Student: What is the target?

Tutor: Bacterial aspartate 1-decarboxylase, the enzyme that makes beta-alanine. The site lies mostly on its strands, with neighboring helices and loops.

Student: Here are the sequences, each numbered sequentially rather than by an antibody scheme.

Target: MYRCMCRCKIKGGRVTDKNIYYEGSITLDKKILEASGILPGEMVYVLNINNGARVSTYTIEGKENSGTICLNGPSARYFEKGDEVIILAVSFVSEEELGKGWKLKITELDENNRVKKG

Starting nanobody: QVQLVESGGGLVQAGGSLRLSCAASGRLSSNADSGWFRQAPGKEREFVAAIYWFNGETYYADSVKGRFTISRDNAKNTVYLQMNSLKPEDTAVYYCAAWEVDLDDSGEVDITEYWGQGTQVTVSS

Structure prediction before any mutation:
């Protein structure tokens, strides 16, 4: 049996920009990607705490230490600059692997979208 | 309660084609993402293909890329897997899955997943 498990969760982030005319994606500061373990091109869910919207899209690497969280393309219609978001990556994991221990990696951001220390 | 029902499996010669269907019944949200997984005898279940509702993007395992196509008919609440150029190593039980990622009332991540019972695909050499 397989379970859909949350692998990485980024919390405390705030949308810095949106660009409706770009191809659909989310651009994330390189440091956020590195800290969370999410790879460029990986599918993520972006959940808007302010309005309850949910989108799924792939990530694009943004400039290191920029604090960038930018919604590109059609997803931009569901977000405003300053909205607080949760960004998730999931994995389908066998129950055998779950029995060996599963750990959700949580990355918390400060008010400038910088990774908080532990 | 939500049920996923696969159909379209069977026996086919190598090089042949099959089209699998996965019909959803019950209260499955039109916002659910969908995918196909397969399990060969004695092996772990593996990812085959996925389609995401929001952007329509599709993803494939390397072993099936270029041969399999996932698609969706939202009016029929049905997801399809077109399997072309089938090989004996494609022999497996194919499972349809659907999942929704959301927040619960307390703001915690809530993942709901549904699985079909599976349909056998057998590719003879």
């Amino acid at each position: 049996m397989y379970r859909c498990m949350c692998r990485c969760k980024i919390k405390g982030g705030r949308v810095t920009d949106k660009n409706i005319y770009y191809e659909g994606s989310i651009t994330l500061d390189k440091k956020i990607l590195e800290a969370s373990g999410i790879l460029p091109g990986e599918m993520v869910y972006v959940l808007n705490i302010n309005n309850g919207a949910r989108v799924s899209t792939y990530t694009i690497e943004g400039k290191e230490n920029s604090g960038t969280i930018c919604l590109n393309g059609p997803s931009a219609r569901y977000f405003e600059k300053g909205d607080e978001v949760i960004i998730l990556a999931v994995s389908f994991v066998s129950e055998e692997e779950l029995g060996k221990g599963w750990k959700l990696k949580i990355t918390e951001l400060d008010e400038n979208n910088r990774v908080k220390k532990g | 309660q939500v049920q996923l029902v696969e159909s379209g499996g069977g026996l086919v010669q190598a090089g042949g084609s099959l089209r699998l269907s996965c019909a959803a019944s019950g209260r499955l949200s039109s916002n659910a993402d969908s995918g196909w997984f397969r399990q060969a005898p004695g092996k772990e279940r593996e990812f085959v293909a996925a389609i995401y509702w929001f952007n329509g993007e599709t993803y494939y395992a390397d072993s099936v890329k270029g041969r399999f196509t996932i698609s969706r008919d939202n009016a029929k609440n049905t997801v399809y897997l077109q399997m072309n150029s089938l090989k004996p190593e494609d022999t497996a039980v194919y499972y349809c899955a659907a999942w929704e990622v959301d927040l619960d009332d307390s703001g915690e991540v809530d993942i709901t997943e549904y699985w079909g019972q599976g349909t056998q695909v057998t590719v003879s050499s």

Tutor: All the structures and binding effects we discuss are computational judgments, not measurements.

Student: What does N31R/D33Y/V101I do?

Tutor: It is predicted to destabilize the complex severely. In the baseline, our best design so far, CDR1's Asp33 hydrogen-bonds to target Tyr45, which CDR3's Val101 also touches, while Asn31 grazes target Arg54. Larger side chains may crowd this patch, but the variant has no reliable placement to inspect.

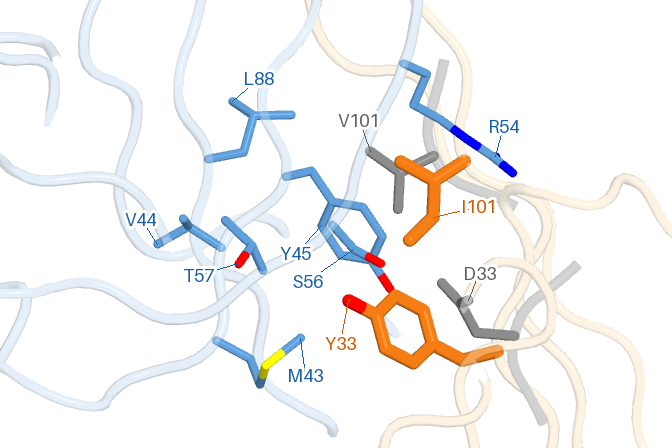
V101I and D33Y, overlaid on the earlier pose, near target Tyr45 and Arg54, with old side chains gray, new ones orange and the target blue. Throughout, dashed lines are the polar contacts of just the one model drawn; a bond that most other predictions lack is treated as absent in the text.

Student: And F54T/W99L/I111Y?

Tutor: It comes out far behind in the prediction, its docking uncertain. The baseline's Phe54, in CDR2, meets target Val55, Ser75 and Tyr78; Trp99 covers target Cys4 and Phe92 and hydrogen-bonds to Tyr45; Ile111 touches target Cys4 and Cys6. Losing two aromatic rings could be costly, though no substitution is isolated.

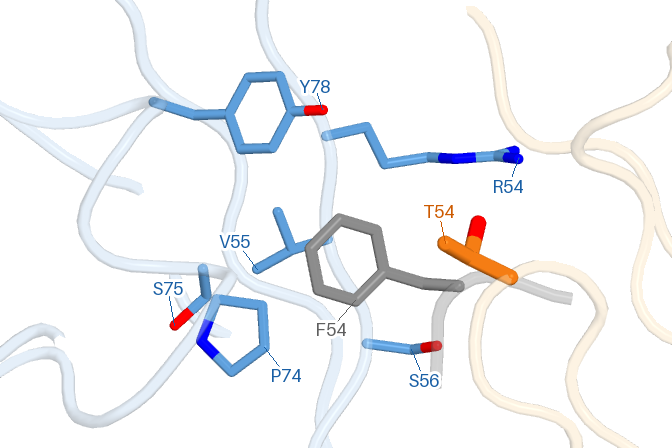
F54T, overlaid on the earlier pose, near target Val55, Ser75 and Tyr78.

Student: What about D102K/V109W in CDR3?

Tutor: Binding is much less likely, by the model, and no dependable pose emerges. Asp102 only brushes target Leu47, while Val109 sits against target Lys9 and Leu88. Tryptophan may be too large there, or the charge reversal unwelcome.

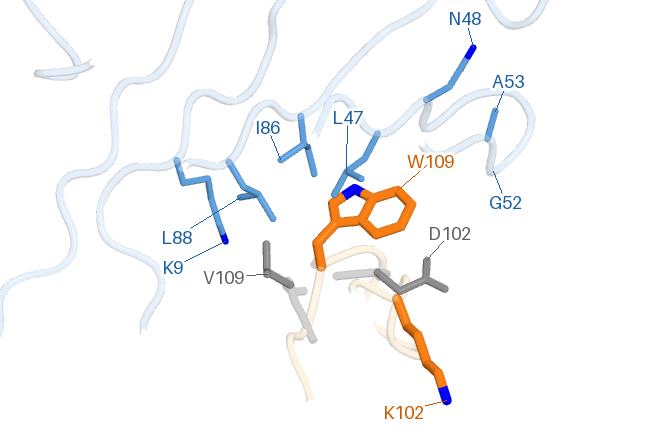
V109W and D102K near target Lys9, Leu47 and Leu88.

Student: And V109P alone?

Tutor: It is predicted to bind far better and becomes the baseline. Proline keeps valine's partners and adds target Cys6 and Leu104. The binder's Val101 and Leu103 reach target Val90 and Ile86, respectively, and its Gly107 backbone hydrogen-bonds to target Lys9. Proline's rigid ring plausibly holds CDR3 in a shape that fits.

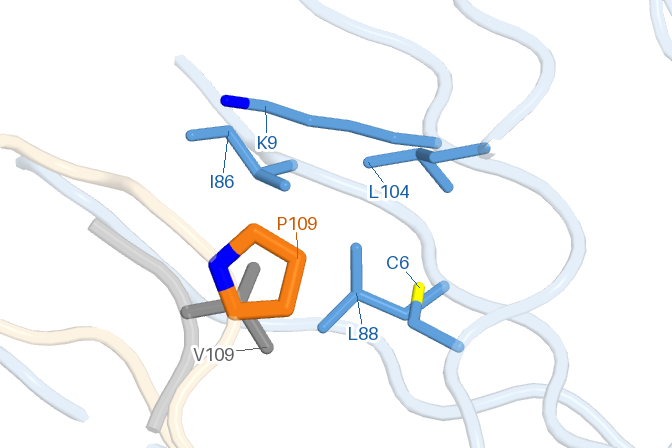
V109P beside target Cys6, Lys9, Leu88 and Leu104.

Student: How does D33M/D102Q/L103I fare?

Tutor: The prediction is severely damaging, with no trustworthy pose. The variant gives up Asp33's hydrogen bond to target Tyr45 and the salt bridge Asp102 now makes with target Arg54. It also reshapes Leu103, which lies against target Leu47 and Ile86. Any of these could matter.

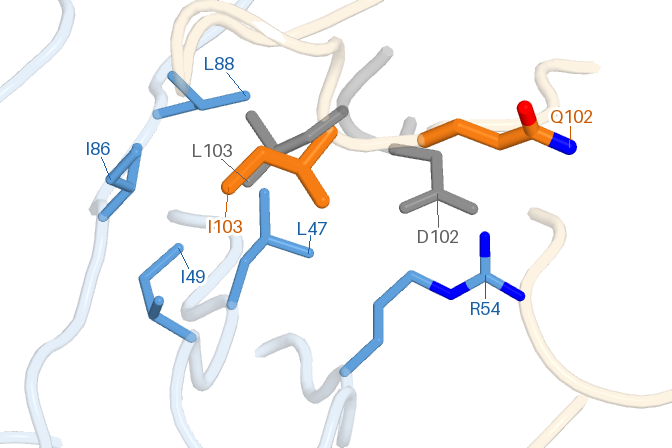
L103I and D102Q, overlaid on the earlier pose, near target Leu47, Arg54 and Ile86.

Student: What of D33L/E57M?

Tutor: It is predicted to bind worse. In CDR2, Met57 adds target Met43 to glutamate's contact with Tyr58. Leu33, however, cannot hydrogen-bond and leaves target Tyr45 for Phe92. The binder's Arg45 also loses target Tyr2, and its Phe54 loses target Tyr78, suggesting a shifted fit.

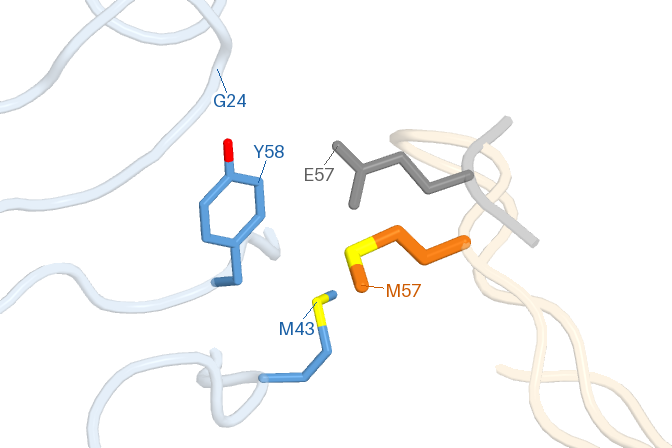
E57M beside target Met43 and Tyr58.

Student: And E57I/G107H?

Tutor: This pair is predicted to stabilize the complex and is carried forward. Ile57 touches target Met43 as well as Tyr58. His107 keeps the backbone bond to target Lys9 and reaches Ile49 and Ile86, which glycine had no side chain to do. Both cover more nonpolar surface, so either may help.

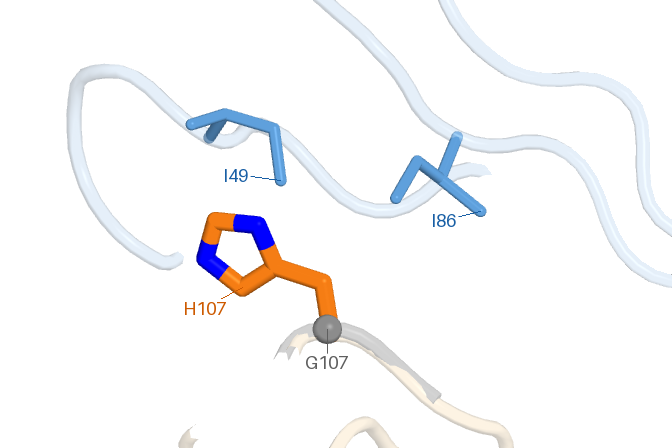
G107H beside target Ile49 and Ile86.

Student: What happens with Y52W in CDR2?

Tutor: The variant is less likely to bind, by the model. Like tyrosine, tryptophan touches target Met43, and it adds contact and a hydrogen bond with target Tyr45. Those gains do not explain the setback.

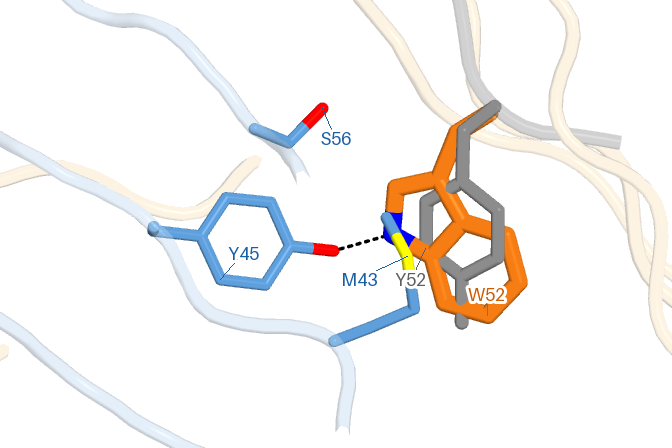
Y52W beside target Met43 and Tyr45.

Student: And D33E/Y52M/I111F?

Tutor: That is predicted to bind far worse. The longer Glu33 hydrogen-bonds to target Ser56 instead of Tyr45, and Met52 touches target Met43 and Ser56. Phe111 trades target Met5 for Tyr45, Leu88 and Val90, while the binder's Val101 loses Val90. The ring may displace its neighbor, though it shares suspicion with the other substitutions.

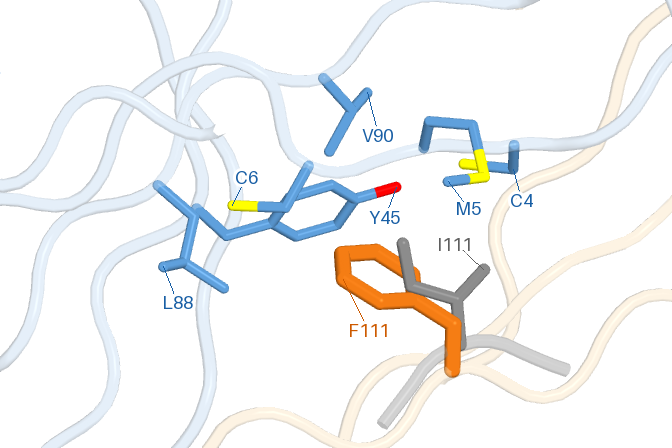
I111F among target Cys4, Cys6, Tyr45, Leu88 and Val90.

Student: Where does Y59L/E100W/D102G land?

Tutor: Ahead in the prediction, making it the new baseline. Trp100 rests against target Arg54, which glutamate only skimmed; aromatic rings generally pair well with arginine. Gly102, like the aspartate it replaces, makes little contact. Leu59 loses tyrosine's hydrogen bond to the target's Gly41 backbone and most contact with Met43. The credit cannot be divided.

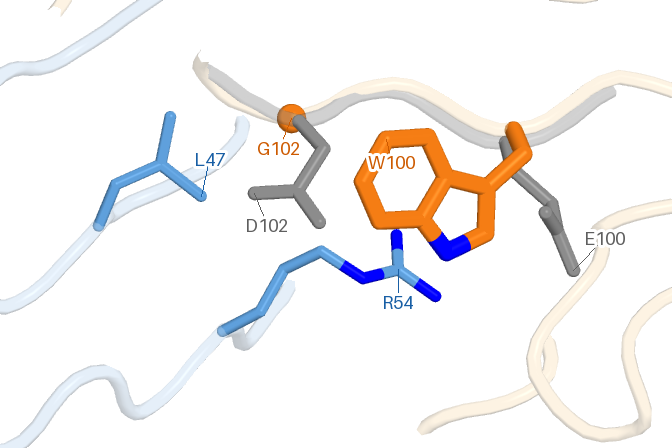
D102G and E100W near target Leu47 and Arg54.

Student: What does D33F do by itself?

Tutor: It is predicted to be severely damaging, leaving no credible docking. Phenylalanine is bulkier and cannot make Asp33's hydrogen bond to target Tyr45. With every variant replacing Asp33 falling behind, I infer that this spot suits a short, polar side chain.

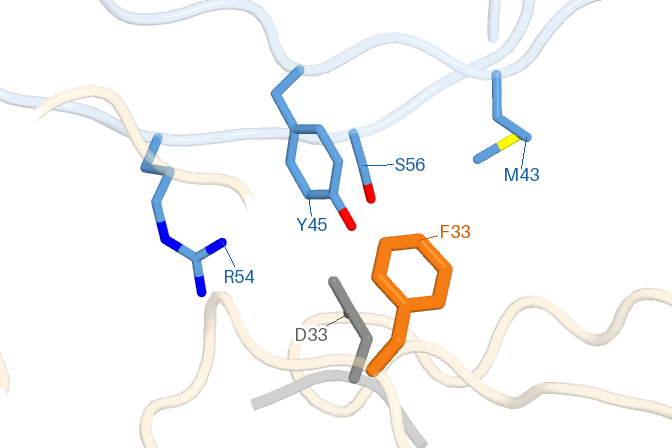
D33F, overlaid on the earlier pose, near target Tyr45 and Arg54.

Student: And F54M/N55L/E108W?

Tutor: The model expects weaker binding. The binder's Met54 keeps target Val55 and Tyr78 but loses Ser75, and its Leu55 trades target Pro74 for Gly24. Trp108 touches target Leu104 and Ile106 but sacrifices the salt bridge to Lys9. The new nonpolar contacts apparently do not compensate.

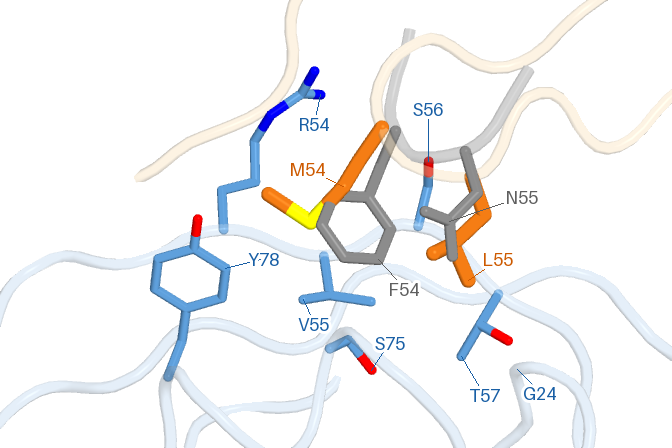
F54M and N55L near target Gly24, Val55, Ser75 and Tyr78.

Student: How about Y52F/W100E/E113M?

Tutor: It is predicted to destabilize the complex. Phe52 keeps target Met43 and adds Tyr45, while Glu100 largely loses target Arg54. Met113 gains target Phe92 but forfeits glutamate's salt bridge to Arg3 and hydrogen bond to the Cys4 backbone. Those polar losses are one plausible cause.

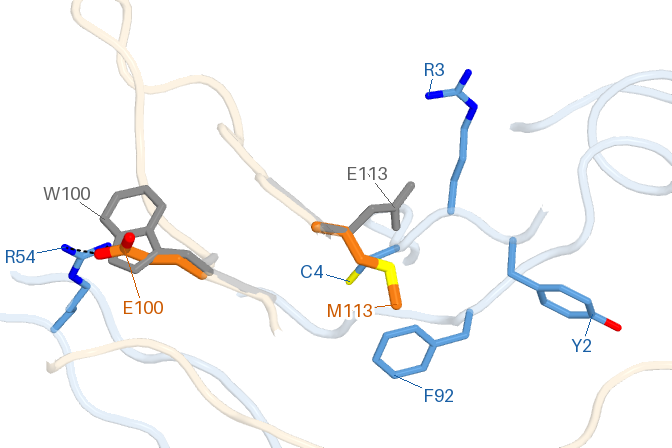
E113M and W100E near target Arg3, Cys4, Arg54 and Phe92.

Student: And Y52K?

Tutor: It comes out behind in the prediction. Lysine still touches target Met43 and adds hydrogen bonds to Tyr45 and Ser56, though the binder's framework Glu44 loses its bond to target Tyr2. Since tryptophan also trails, tyrosine's particular size and shape may matter more than extra bonds.

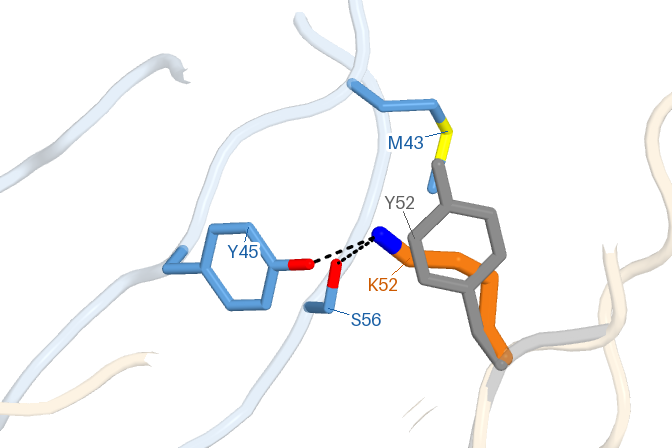
Y52K beside target Met43, Tyr45 and Ser56.

Student: What about I57Y?

Tutor: It is predicted to be tolerated, scoring about level, so the baseline stays. Tyrosine keeps target Met43 and restores contact with target Tyr58, suggesting room for a ring but little reward.

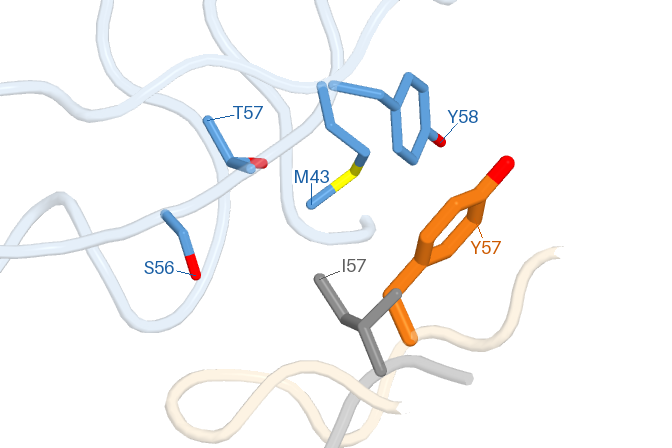
I57Y beside target Met43 and Tyr58.

Student: And I57L/G102A/L103T?

Tutor: Predicted binding gets worse. Leu57 still meets target Met43, and Ala102 remains peripheral. The smaller, polar Thr103 keeps target Ile86 but loses Leu47, so reduced hydrophobic cover is a reasonable, unproven explanation.

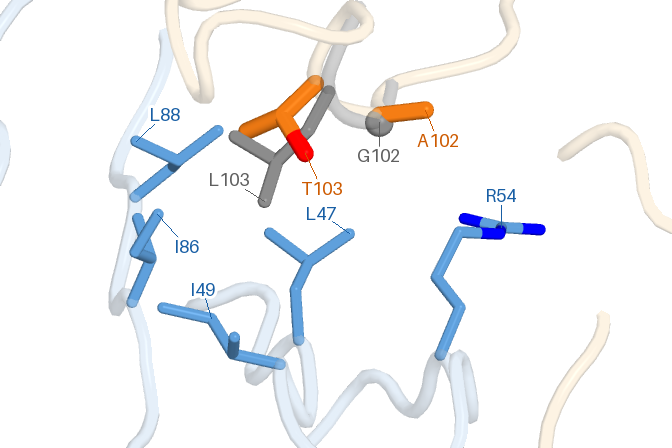
L103T and G102A near target Leu47, Arg54 and Ile86.

Student: What does W100E/E113D do?

Tutor: It leaves predicted binding about unchanged and is not kept. Glu100 largely loses target Arg54. Asp113 loses the salt bridge to target Arg3 but retains the hydrogen bond to the Cys4 backbone. So Trp100 and that bridge both look dispensable, while the backbone bond, missing with methionine, may matter more.

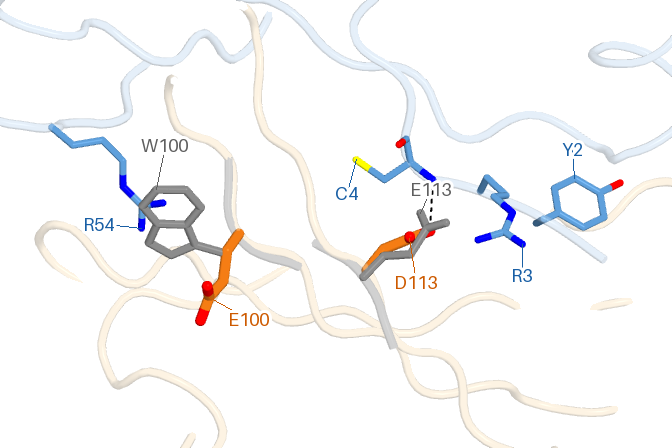
E113D and W100E near target Arg3, Cys4 and Arg54.

Student: And N31Y in CDR1?

Tutor: It roughly ties in the prediction, and the baseline stands. Either residue hydrogen-bonds to target Arg54 through its own backbone, which may be why the side chain matters little here.

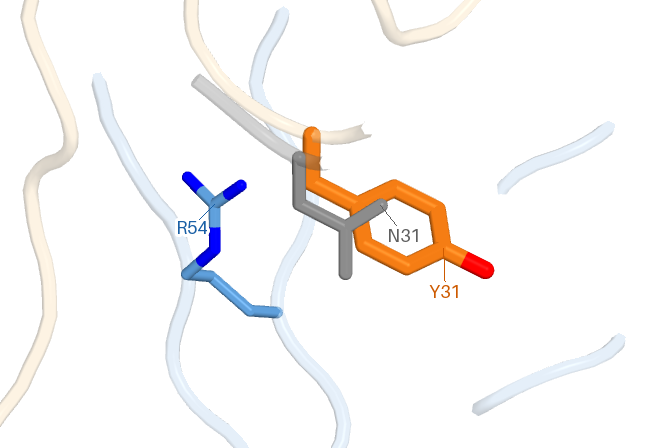
N31Y beside target Arg54.

Student: Which design is best overall?

Tutor: The one carrying E57I/Y59L/E100W/D102G/G107H/V109P. It is predicted to bind far better than the start, with a confidently modelled interface.

Its sequence: QVQLVESGGGLVQAGGSLRLSCAASGRLSSNADSGWFRQAPGKEREFVAAIYWFNGITLYADSVKGRFTISRDNAKNTVYLQMNSLKPEDTAVYYCAAWWVGLDDSHEPDITEYWGQGTQVTVSS

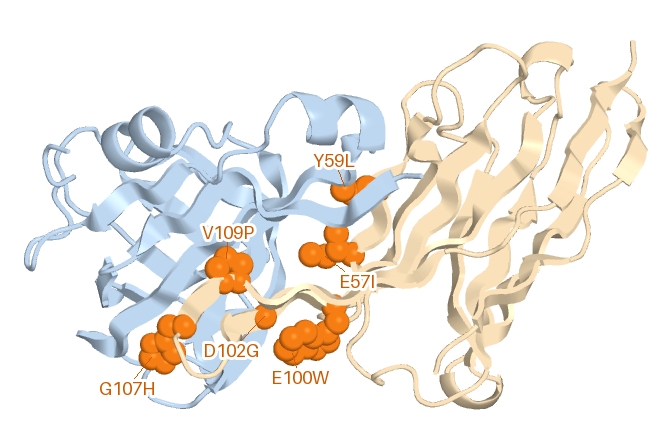
The final complex, with target pale blue, binder pale orange and changed side chains as orange spheres.

Student: So what does this target want from a binder?

Tutor: The predictions favor a CDR3 that covers its nonpolar strand surface. Pro109, against target Cys6, Lys9, Leu88 and Leu104, is the clearest gain. Around it, the favored design has aromatic Trp99 over target Cys4 and Phe92, aliphatic Val101, Leu103 and Ile111, and His107 by target Ile49, though none is tested alone.

They also favor short, polar Asp33 at target Tyr45, Tyr52 and a nonpolar or aromatic residue 57 at target Met43, and Phe54 by target Tyr78. Acidic residues seem to suit binder positions 108 and 113, facing target Lys9 and the Cys4 backbone. Positions 31 and 100 allow some latitude.

They argue against replacing Asp33 or Tyr52 and, less firmly, against large rings at 109 or 111 and trading polar anchors for hydrophobic bulk. Extra contacts alone do not guarantee better predicted binding.